Scientist: Our target is PhoU, an accessory protein of the bacterial phosphate-specific transport system. The site is a mostly helical surface with an adjoining loop, and a 64-residue minibinder meets it with two helices.

Target sequence: MNTRTILNTKLDNIREEVFRMAALVEENLASAATALREGDPDLAGMVKVSDTLVDSLQLTIEDETAALMATQSPVARDLRELVCVFKLTGNLERAGDYAVHLARAAAKLSGDPSLRCLDRLDSMAKTGGQMIRAAMEAYRNHDAAAARRTAAMDDDIDWEHRALTEELLTLIRKHPELTKKAVRILSVSGFLERLGDHVTNICEAVIYMVESKHEELN

Starting binder: MSPEEQRELDEAQMSLIRRLLHRYRYFLRKAREAGDNSAAAVAHKARLERIIRLLEAKLKRLQQ

Predicted complex (target, then binder):
Amino acid sequence: MNTRTILNTKLDNIREEVFRMAALVEENLASAATALREGDPDLAGMVKVSDTLVDSLQLTIEDETAALMATQSPVARDLRELVCVFKLTGNLERAGDYAVHLARAAAKLSGDPSLRCLDRLDSMAKTGGQMIRAAMEAYRNHDAAAARRTAAMDDDIDWEHRALTEELLTLIRKHPELTKKAVRILSVSGFLERLGDHVTNICEAVIYMVESKHEELN
Amino acid sequence: MSPEEQRELDEAQMSLIRRLLHRYRYFLRKAREAGDNSAAAVAHKARLERIIRLLEAKLKRLQQ
Repeated sequence: MNTRTILNTKLDNIREEVFRMAALVEENLASAATALREGDPDLAGMVKVSDTLVDSLQLTIEDETAALMATQSPVARDLRELVCVFKLTGNLERAGDYAVHLARAAAKLSGDPSLRCLDRLDSMAKTGGQMIRAAMEAYRNHDAAAARRTAAMDDDIDWEHRALTEELLTLIRKHPELTKKAVRILSVSGFLERLGDHVTNICEAVIYMVESKHEELN
Repeated sequence: MSPEEQRELDEAQMSLIRRLLHRYRYFLRKAREAGDNSAAAVAHKARLERIIRLLEAKLKRLQQ
């Protein structure tokens, strides 16, 4: 097997593992959102266990990247992709951590009659999942325009977070006995807002890979 | 490729190698601390050491 075929085979394996990692993070986020809606502590526990697979995939991908960098001479295009992969896996791991935080917080919020706040958190989680999927499709297709459109979806999460923050501040003022619960809901909303930020970082990495330039996204 | 594009690519490559070295040095330290002398563990440590040496050599060449 010649040097170029070995490099292509290793890159294909890395790509497959990155897609599997992203799929697990997306699945964990969806399960955490379900745990939030239904108050299911067993489902929250399963998200934590599943995140160990995300961590394991990150280590595998980083190991394969290091071996490739050490033993092969990737050309400029492939090197840009490896830089992108390293940024993708770092941000996916962070997003996975926030899905675990969401799942843990969901167990504490079960049975809460404040259903309107739960609808907003569910909407934010769904948008976050859509962003992960769209960012990974932009990576697969080397599509910088799709990456830019995906990053813009973070505005929806940011808007929901701000709207929920105002609602919770009003709730605390009128019903101070609910302060602890309101702070928990706000913390969950913050986790989702930060998850969106990490997907925006993935989109920046895709744009760099495609266009050979760094771009800061709003 | 312009000189500016080449410099950016070299800097990106060096940054990636430095982060990989940081993680591989951590892994090697943990493997040594575990004290596992099985054939699999010895082979694992040897692989980590080889990859670190190759990455260090590549980093040195890029810095020149």

Colleague: The structures and binding effects we discuss all come from computation, with nothing measured at the bench.

Scientist: The first step mutates both binder helices, with R23Y in helix 1 and R47S in helix 2. What happens?

Colleague: The pair scores far below the start. R23 forms a salt bridge with target E62, and R47 with target D63, while the variant cannot be placed reliably. Losing both positive charges beside this acidic patch probably hurts, though their shares can't be separated.

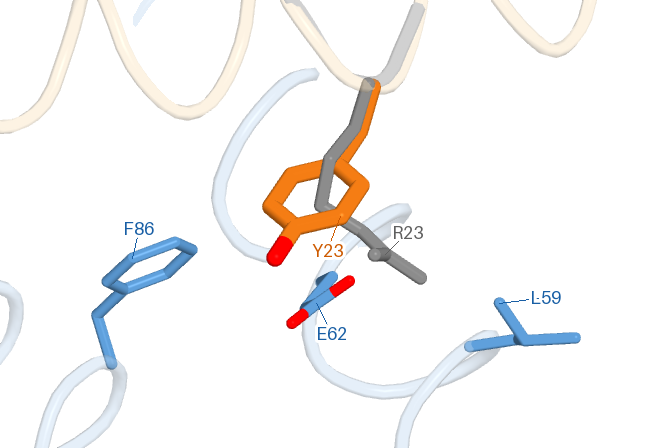
R23Y overlaid on the earlier pose, with the old side chain gray, the new one orange and target L59, E62 and F86 blue. In every panel, a dashed line is a polar contact in that particular model; a bond that most other predictions lack is treated as absent in the text.

Scientist: What about L9F, early in helix 1?

Colleague: It is predicted to be helpful and becomes the running best. Leucine touches target A76 and L79; phenylalanine keeps both and reaches V75 in the loop. The ring plausibly covers more hydrophobic surface, although contacts also shift elsewhere.

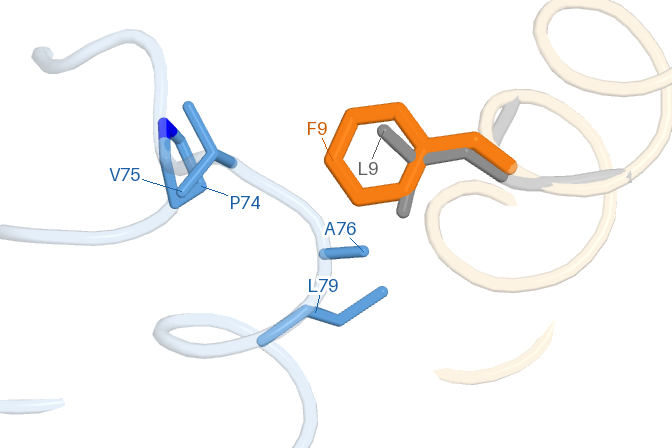
L9F near target V75, A76 and L79, with the old binder overlaid on the new pose.

Scientist: And F9I with I17M, both in helix 1?

Colleague: That scores below the running best. Isoleucine retains target A76 but loses V75 and L79, while either residue at binder position 17 meets target M69. The shorter reach at 9 is the likelier cause, though this step doesn't isolate it.

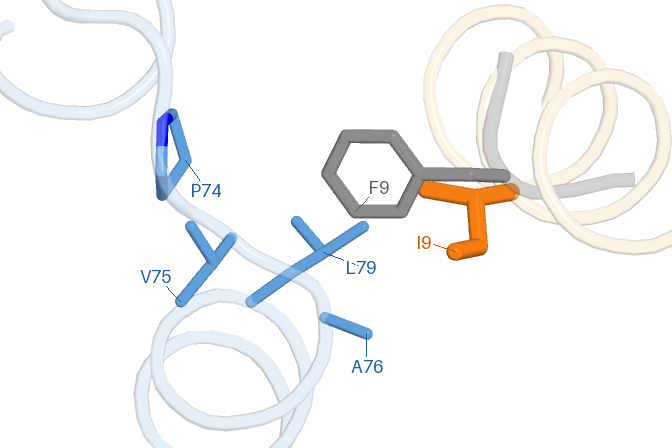
F9I beside target V75, A76 and L79.

Scientist: How does R47Y fare alone?

Colleague: It is predicted to be harmful. Tyrosine cannot replace arginine's salt bridge to target D63, and the binder's placement becomes uncertain. Presumably the ring offers too little in exchange here.

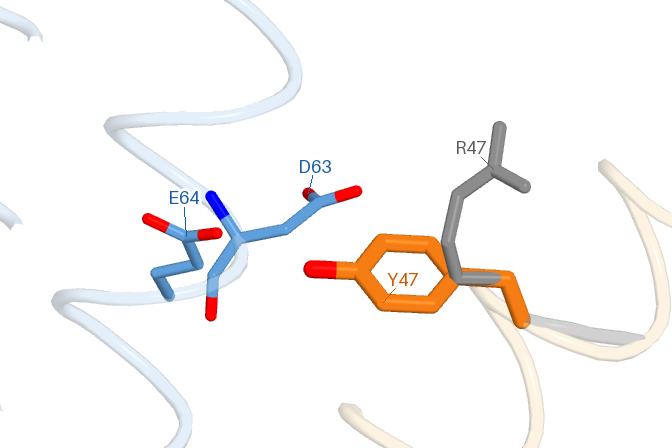
R47Y overlaid on the earlier pose, near target D63 and E64.

Scientist: What does Q13W do in helix 1?

Colleague: It is predicted to be neutral, so Q13 stays. Tryptophan keeps glutamine's contact with target L79 and adds the loop's S73 and P74. Touching more surface doesn't automatically improve a design.

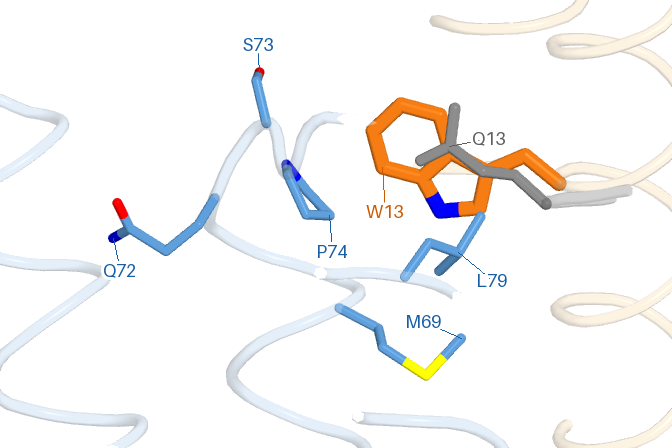
Q13W with target S73, P74 and L79.

Scientist: And L54Y, in helix 2?

Colleague: That mutation is predicted to be strongly deleterious. Leucine rests against target T71 in the running best, whereas the variant has no dependable binding arrangement. The larger ring may not fit so close to the target helix.

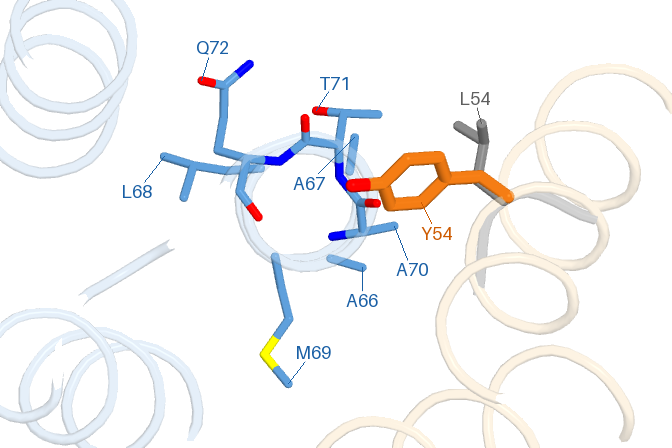
L54Y overlaid on the earlier pose, near target A70 and T71.

Scientist: Back in helix 1, what about R19M?

Colleague: It scores above the running best and is carried forward. Arginine has no stable partner, while methionine lies against target F86. Binder L16, L20 and R23 also gain contacts with target L82, T65 and F86, respectively. A flexible, nonpolar chain seems to suit that aromatic neighbor.

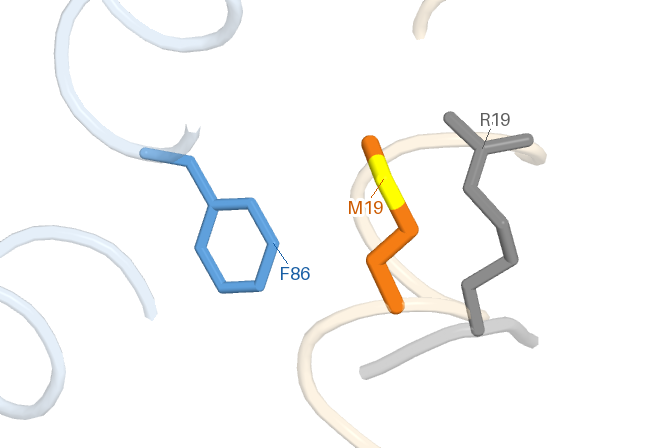
R19M beside target F86.

Scientist: Suppose Y24L in helix 1 comes with R47W in helix 2.

Colleague: Together they are predicted to be strongly beneficial, and both join the running best. Position 24 gives up hydrogen bonds to target D63 and the backbone of E62 and D63, but still touches A66. Tryptophan rests against target D63 in place of the salt bridge, and binder I51 gains target A66 and A70, with L54 also reaching A70. Closer packing may outweigh the lost polar bonds, but neither mutation earns the credit alone.

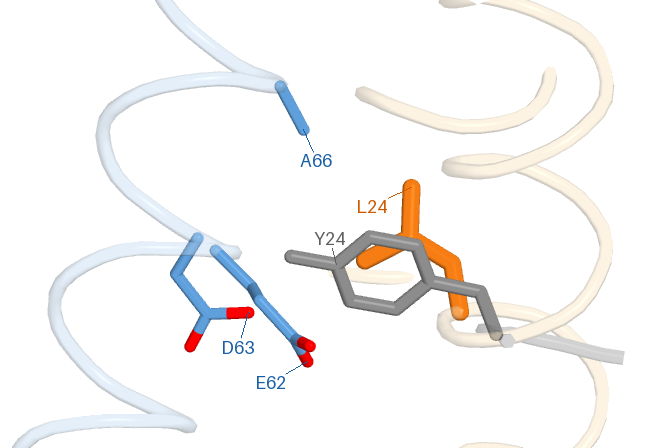
Y24L with target E62, D63 and A66.

Scientist: How about M1D at the binder's tip, plus L54P?

Colleague: This step is predicted to be harmful. Position 1 has no lasting contact either way. Proline still meets target A70, as leucine does, but binder I51 loses it. Proline lacks the backbone hydrogen that helices use for bonding, so it may distort helix 2.

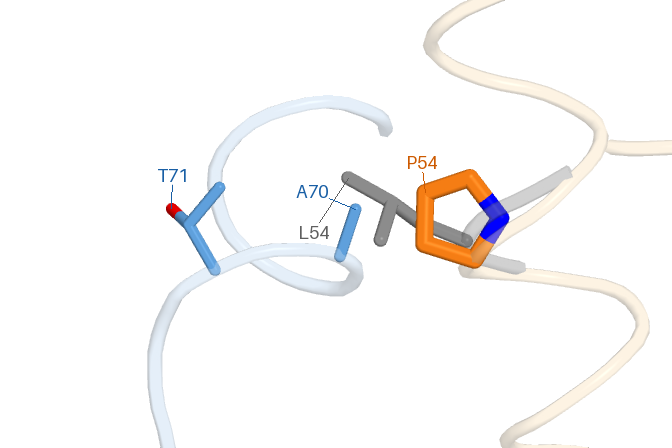
L54P beside target A70 and T71.

Scientist: What happens with L20F, midway along helix 1?

Colleague: It scores far below the running best. Both side chains touch target T65, A66, M69 and F86, but with phenylalanine, binder A12 loses target L79, and binder L16 loses target L82 and F86. The extra bulk probably props its neighbors away from the surface.

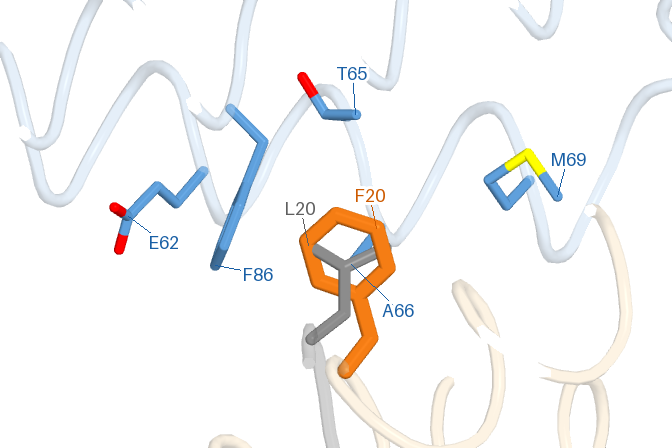
L20F among target T65, A66, M69 and F86.

Scientist: And F27Y, farther along that helix?

Colleague: It is predicted to be harmless, with no clear gain, so F27 remains. The ring still meets target L59, and tyrosine adds packing and a hydrogen bond to E62. That bond may only repay the cost of taking polar groups out of water.

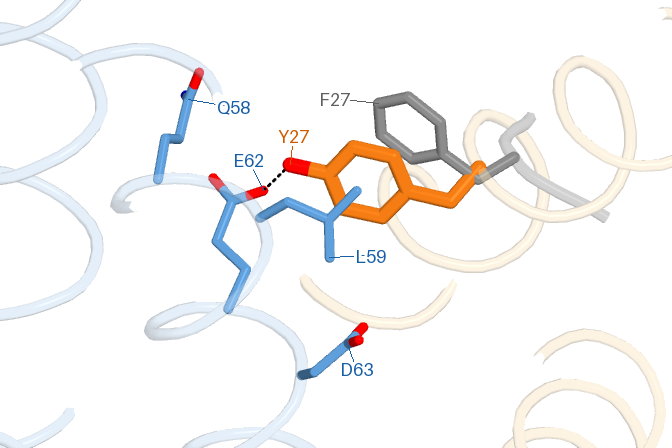
F27Y near target L59 and E62.

Scientist: What about L20P with I51V, one in each helix?

Colleague: The combination is predicted to be very harmful. L20 sits among target T65, A66, M69 and F86, and I51 covers target A66, A67 and A70; the variant finds no convincing placement. Proline could disrupt helix 1 and valine shortens the reach of helix 2, so either may contribute.

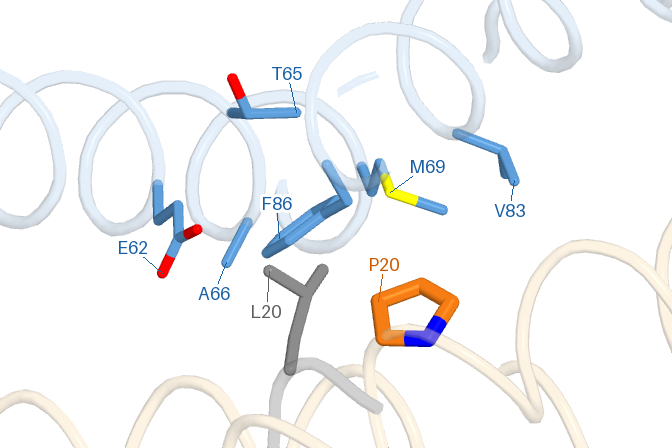
L20P with target T65, A66, M69 and F86.

Scientist: And L16Q in helix 1 with H44Y in helix 2?

Colleague: They score far below the running best. L16 nestles among target M69, L82, V83 and F86, while H44 only grazes target D63. How the variant would sit is unclear. I suspect the polar glutamine in that hydrophobic patch, without excluding H44Y.

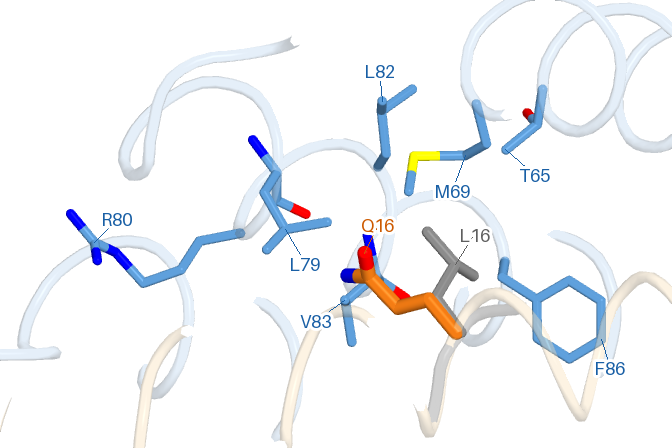
L16Q overlaid on the earlier pose, among target M69, L82, V83 and F86.

Scientist: How does I17L with L54F compare?

Colleague: It is predicted to be strongly deleterious. Position 17 keeps target M69, but phenylalanine only brushes A70, where leucine packs, and binder I51 loses that contact. This echoes L54Y and suggests rings fit poorly here, though I17L may contribute.

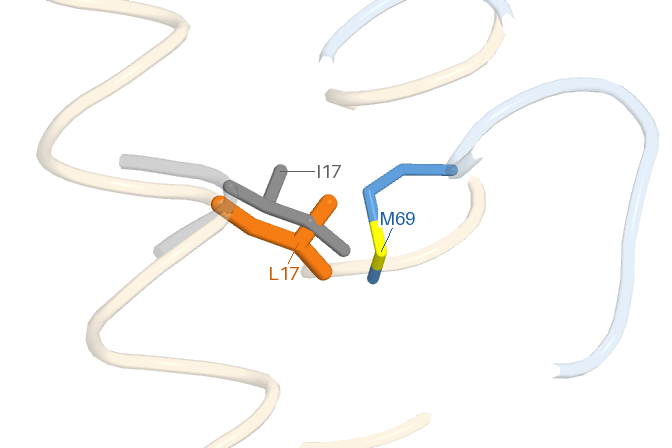
I17L beside target M69.

Scientist: What does H44D do alone?

Colleague: It scores below the running best. Histidine's glancing contact with target D63 disappears. That seems little to lose, so repulsion between the two aspartates may be the better explanation.

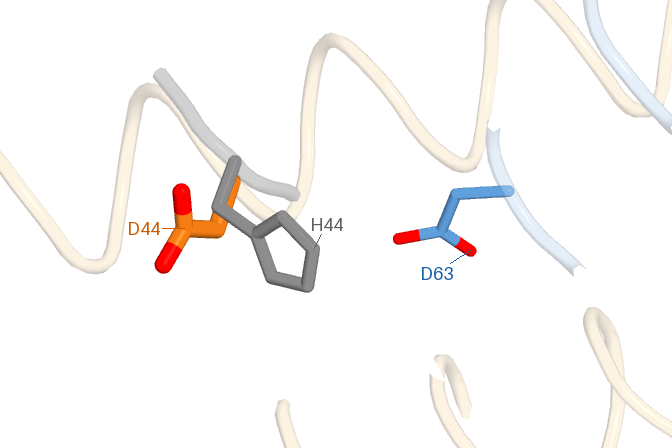
H44D near target D63.

Scientist: And K58I, late in the binder's helix 2?

Colleague: That is predicted to be very harmful. Lysine hydrogen-bonds to the backbone of target M69 and Q72, where a helix gives way to the loop. Isoleucine's side chain cannot donate those bonds, which may be why no reliable complex emerges.

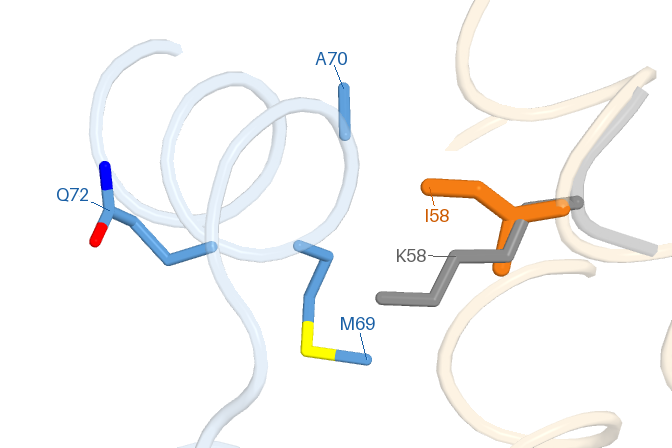
K58I overlaid on the earlier pose, near target M69, A70 and Q72.

Scientist: What about M19F in helix 1 with L55F in helix 2?

Colleague: The pair scores far below the running best. M19 leans on target F86, and L55 on target M69 and A70, but the variant's position is unresolved. Either rigid ring might crowd the interface; this step can't say which.

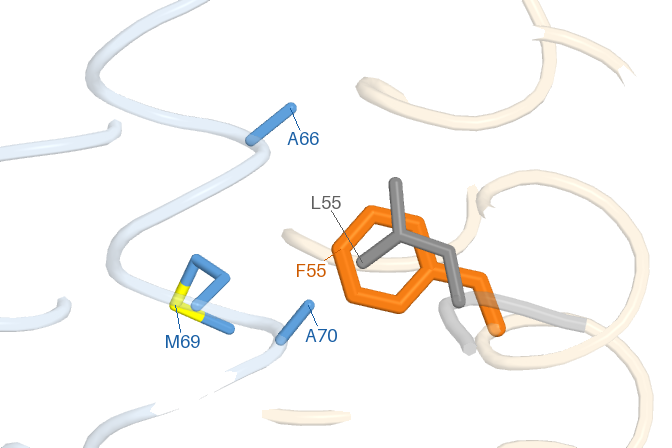
L55F beside target A66, M69 and A70.

Scientist: And L24F, in helix 1?

Colleague: It is predicted to be deleterious. Phenylalanine keeps target A66 and adds E62, yet binder I51 loses target A70. That contact is also missing just before Y24L and R47W, so a ring at 24 may hinder the seating of helix 2.

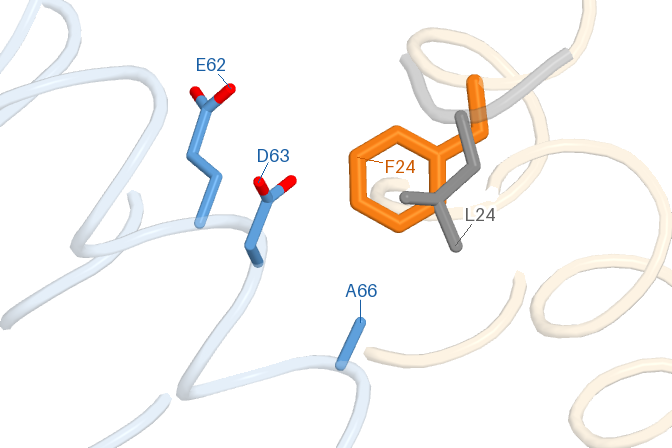
L24F with target E62, D63 and A66.

Scientist: Which design ranks highest overall?

Colleague: The one carrying L9F, R19M, Y24L and R47W. It scores far above the start, and its interface is predicted with confidence.

Its sequence: MSPEEQREFDEAQMSLIRMLLHRLRYFLRKAREAGDNSAAAVAHKAWLERIIRLLEAKLKRLQQ

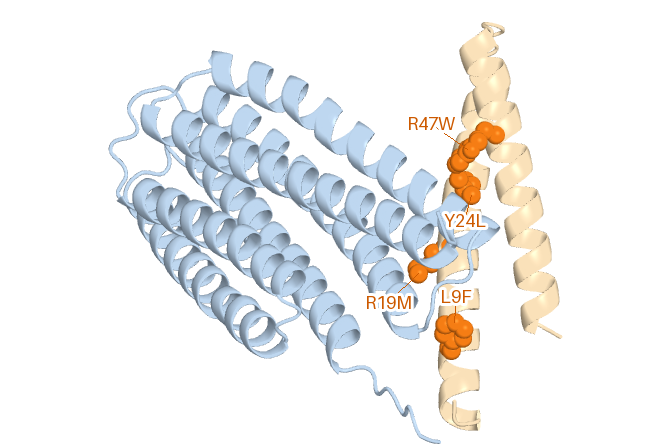
The whole final complex, with the target pale blue, the binder pale orange and side chains that differ from the start as orange spheres.

Scientist: So what does PhoU want from a binder?

Colleague: The predictions favor a hydrophobic face with carefully sized side chains. On helix 1, aromatic F9 reaches target V75, A76 and L79, while aliphatic L16, I17, M19 and L20 cover the patch around target M69 and F86. Position 27 accepts phenylalanine or tyrosine against target L59. L24 and W47 are favored as a pair, over target A66 and D63, and on helix 2, aliphatic I51, L54 and L55 gather around target A70.

Two polar contacts accompany that packing: R23 pairs with target E62, and K58 bonds to the target backbone at M69 and Q72. The predictions disfavor rings at binder positions 20, 24 and 54, an acid at 44, tyrosine alone at 47 and a nonpolar replacement for K58. Less directly, from paired mutations, they also argue against a polar residue at 16 and proline within either helix.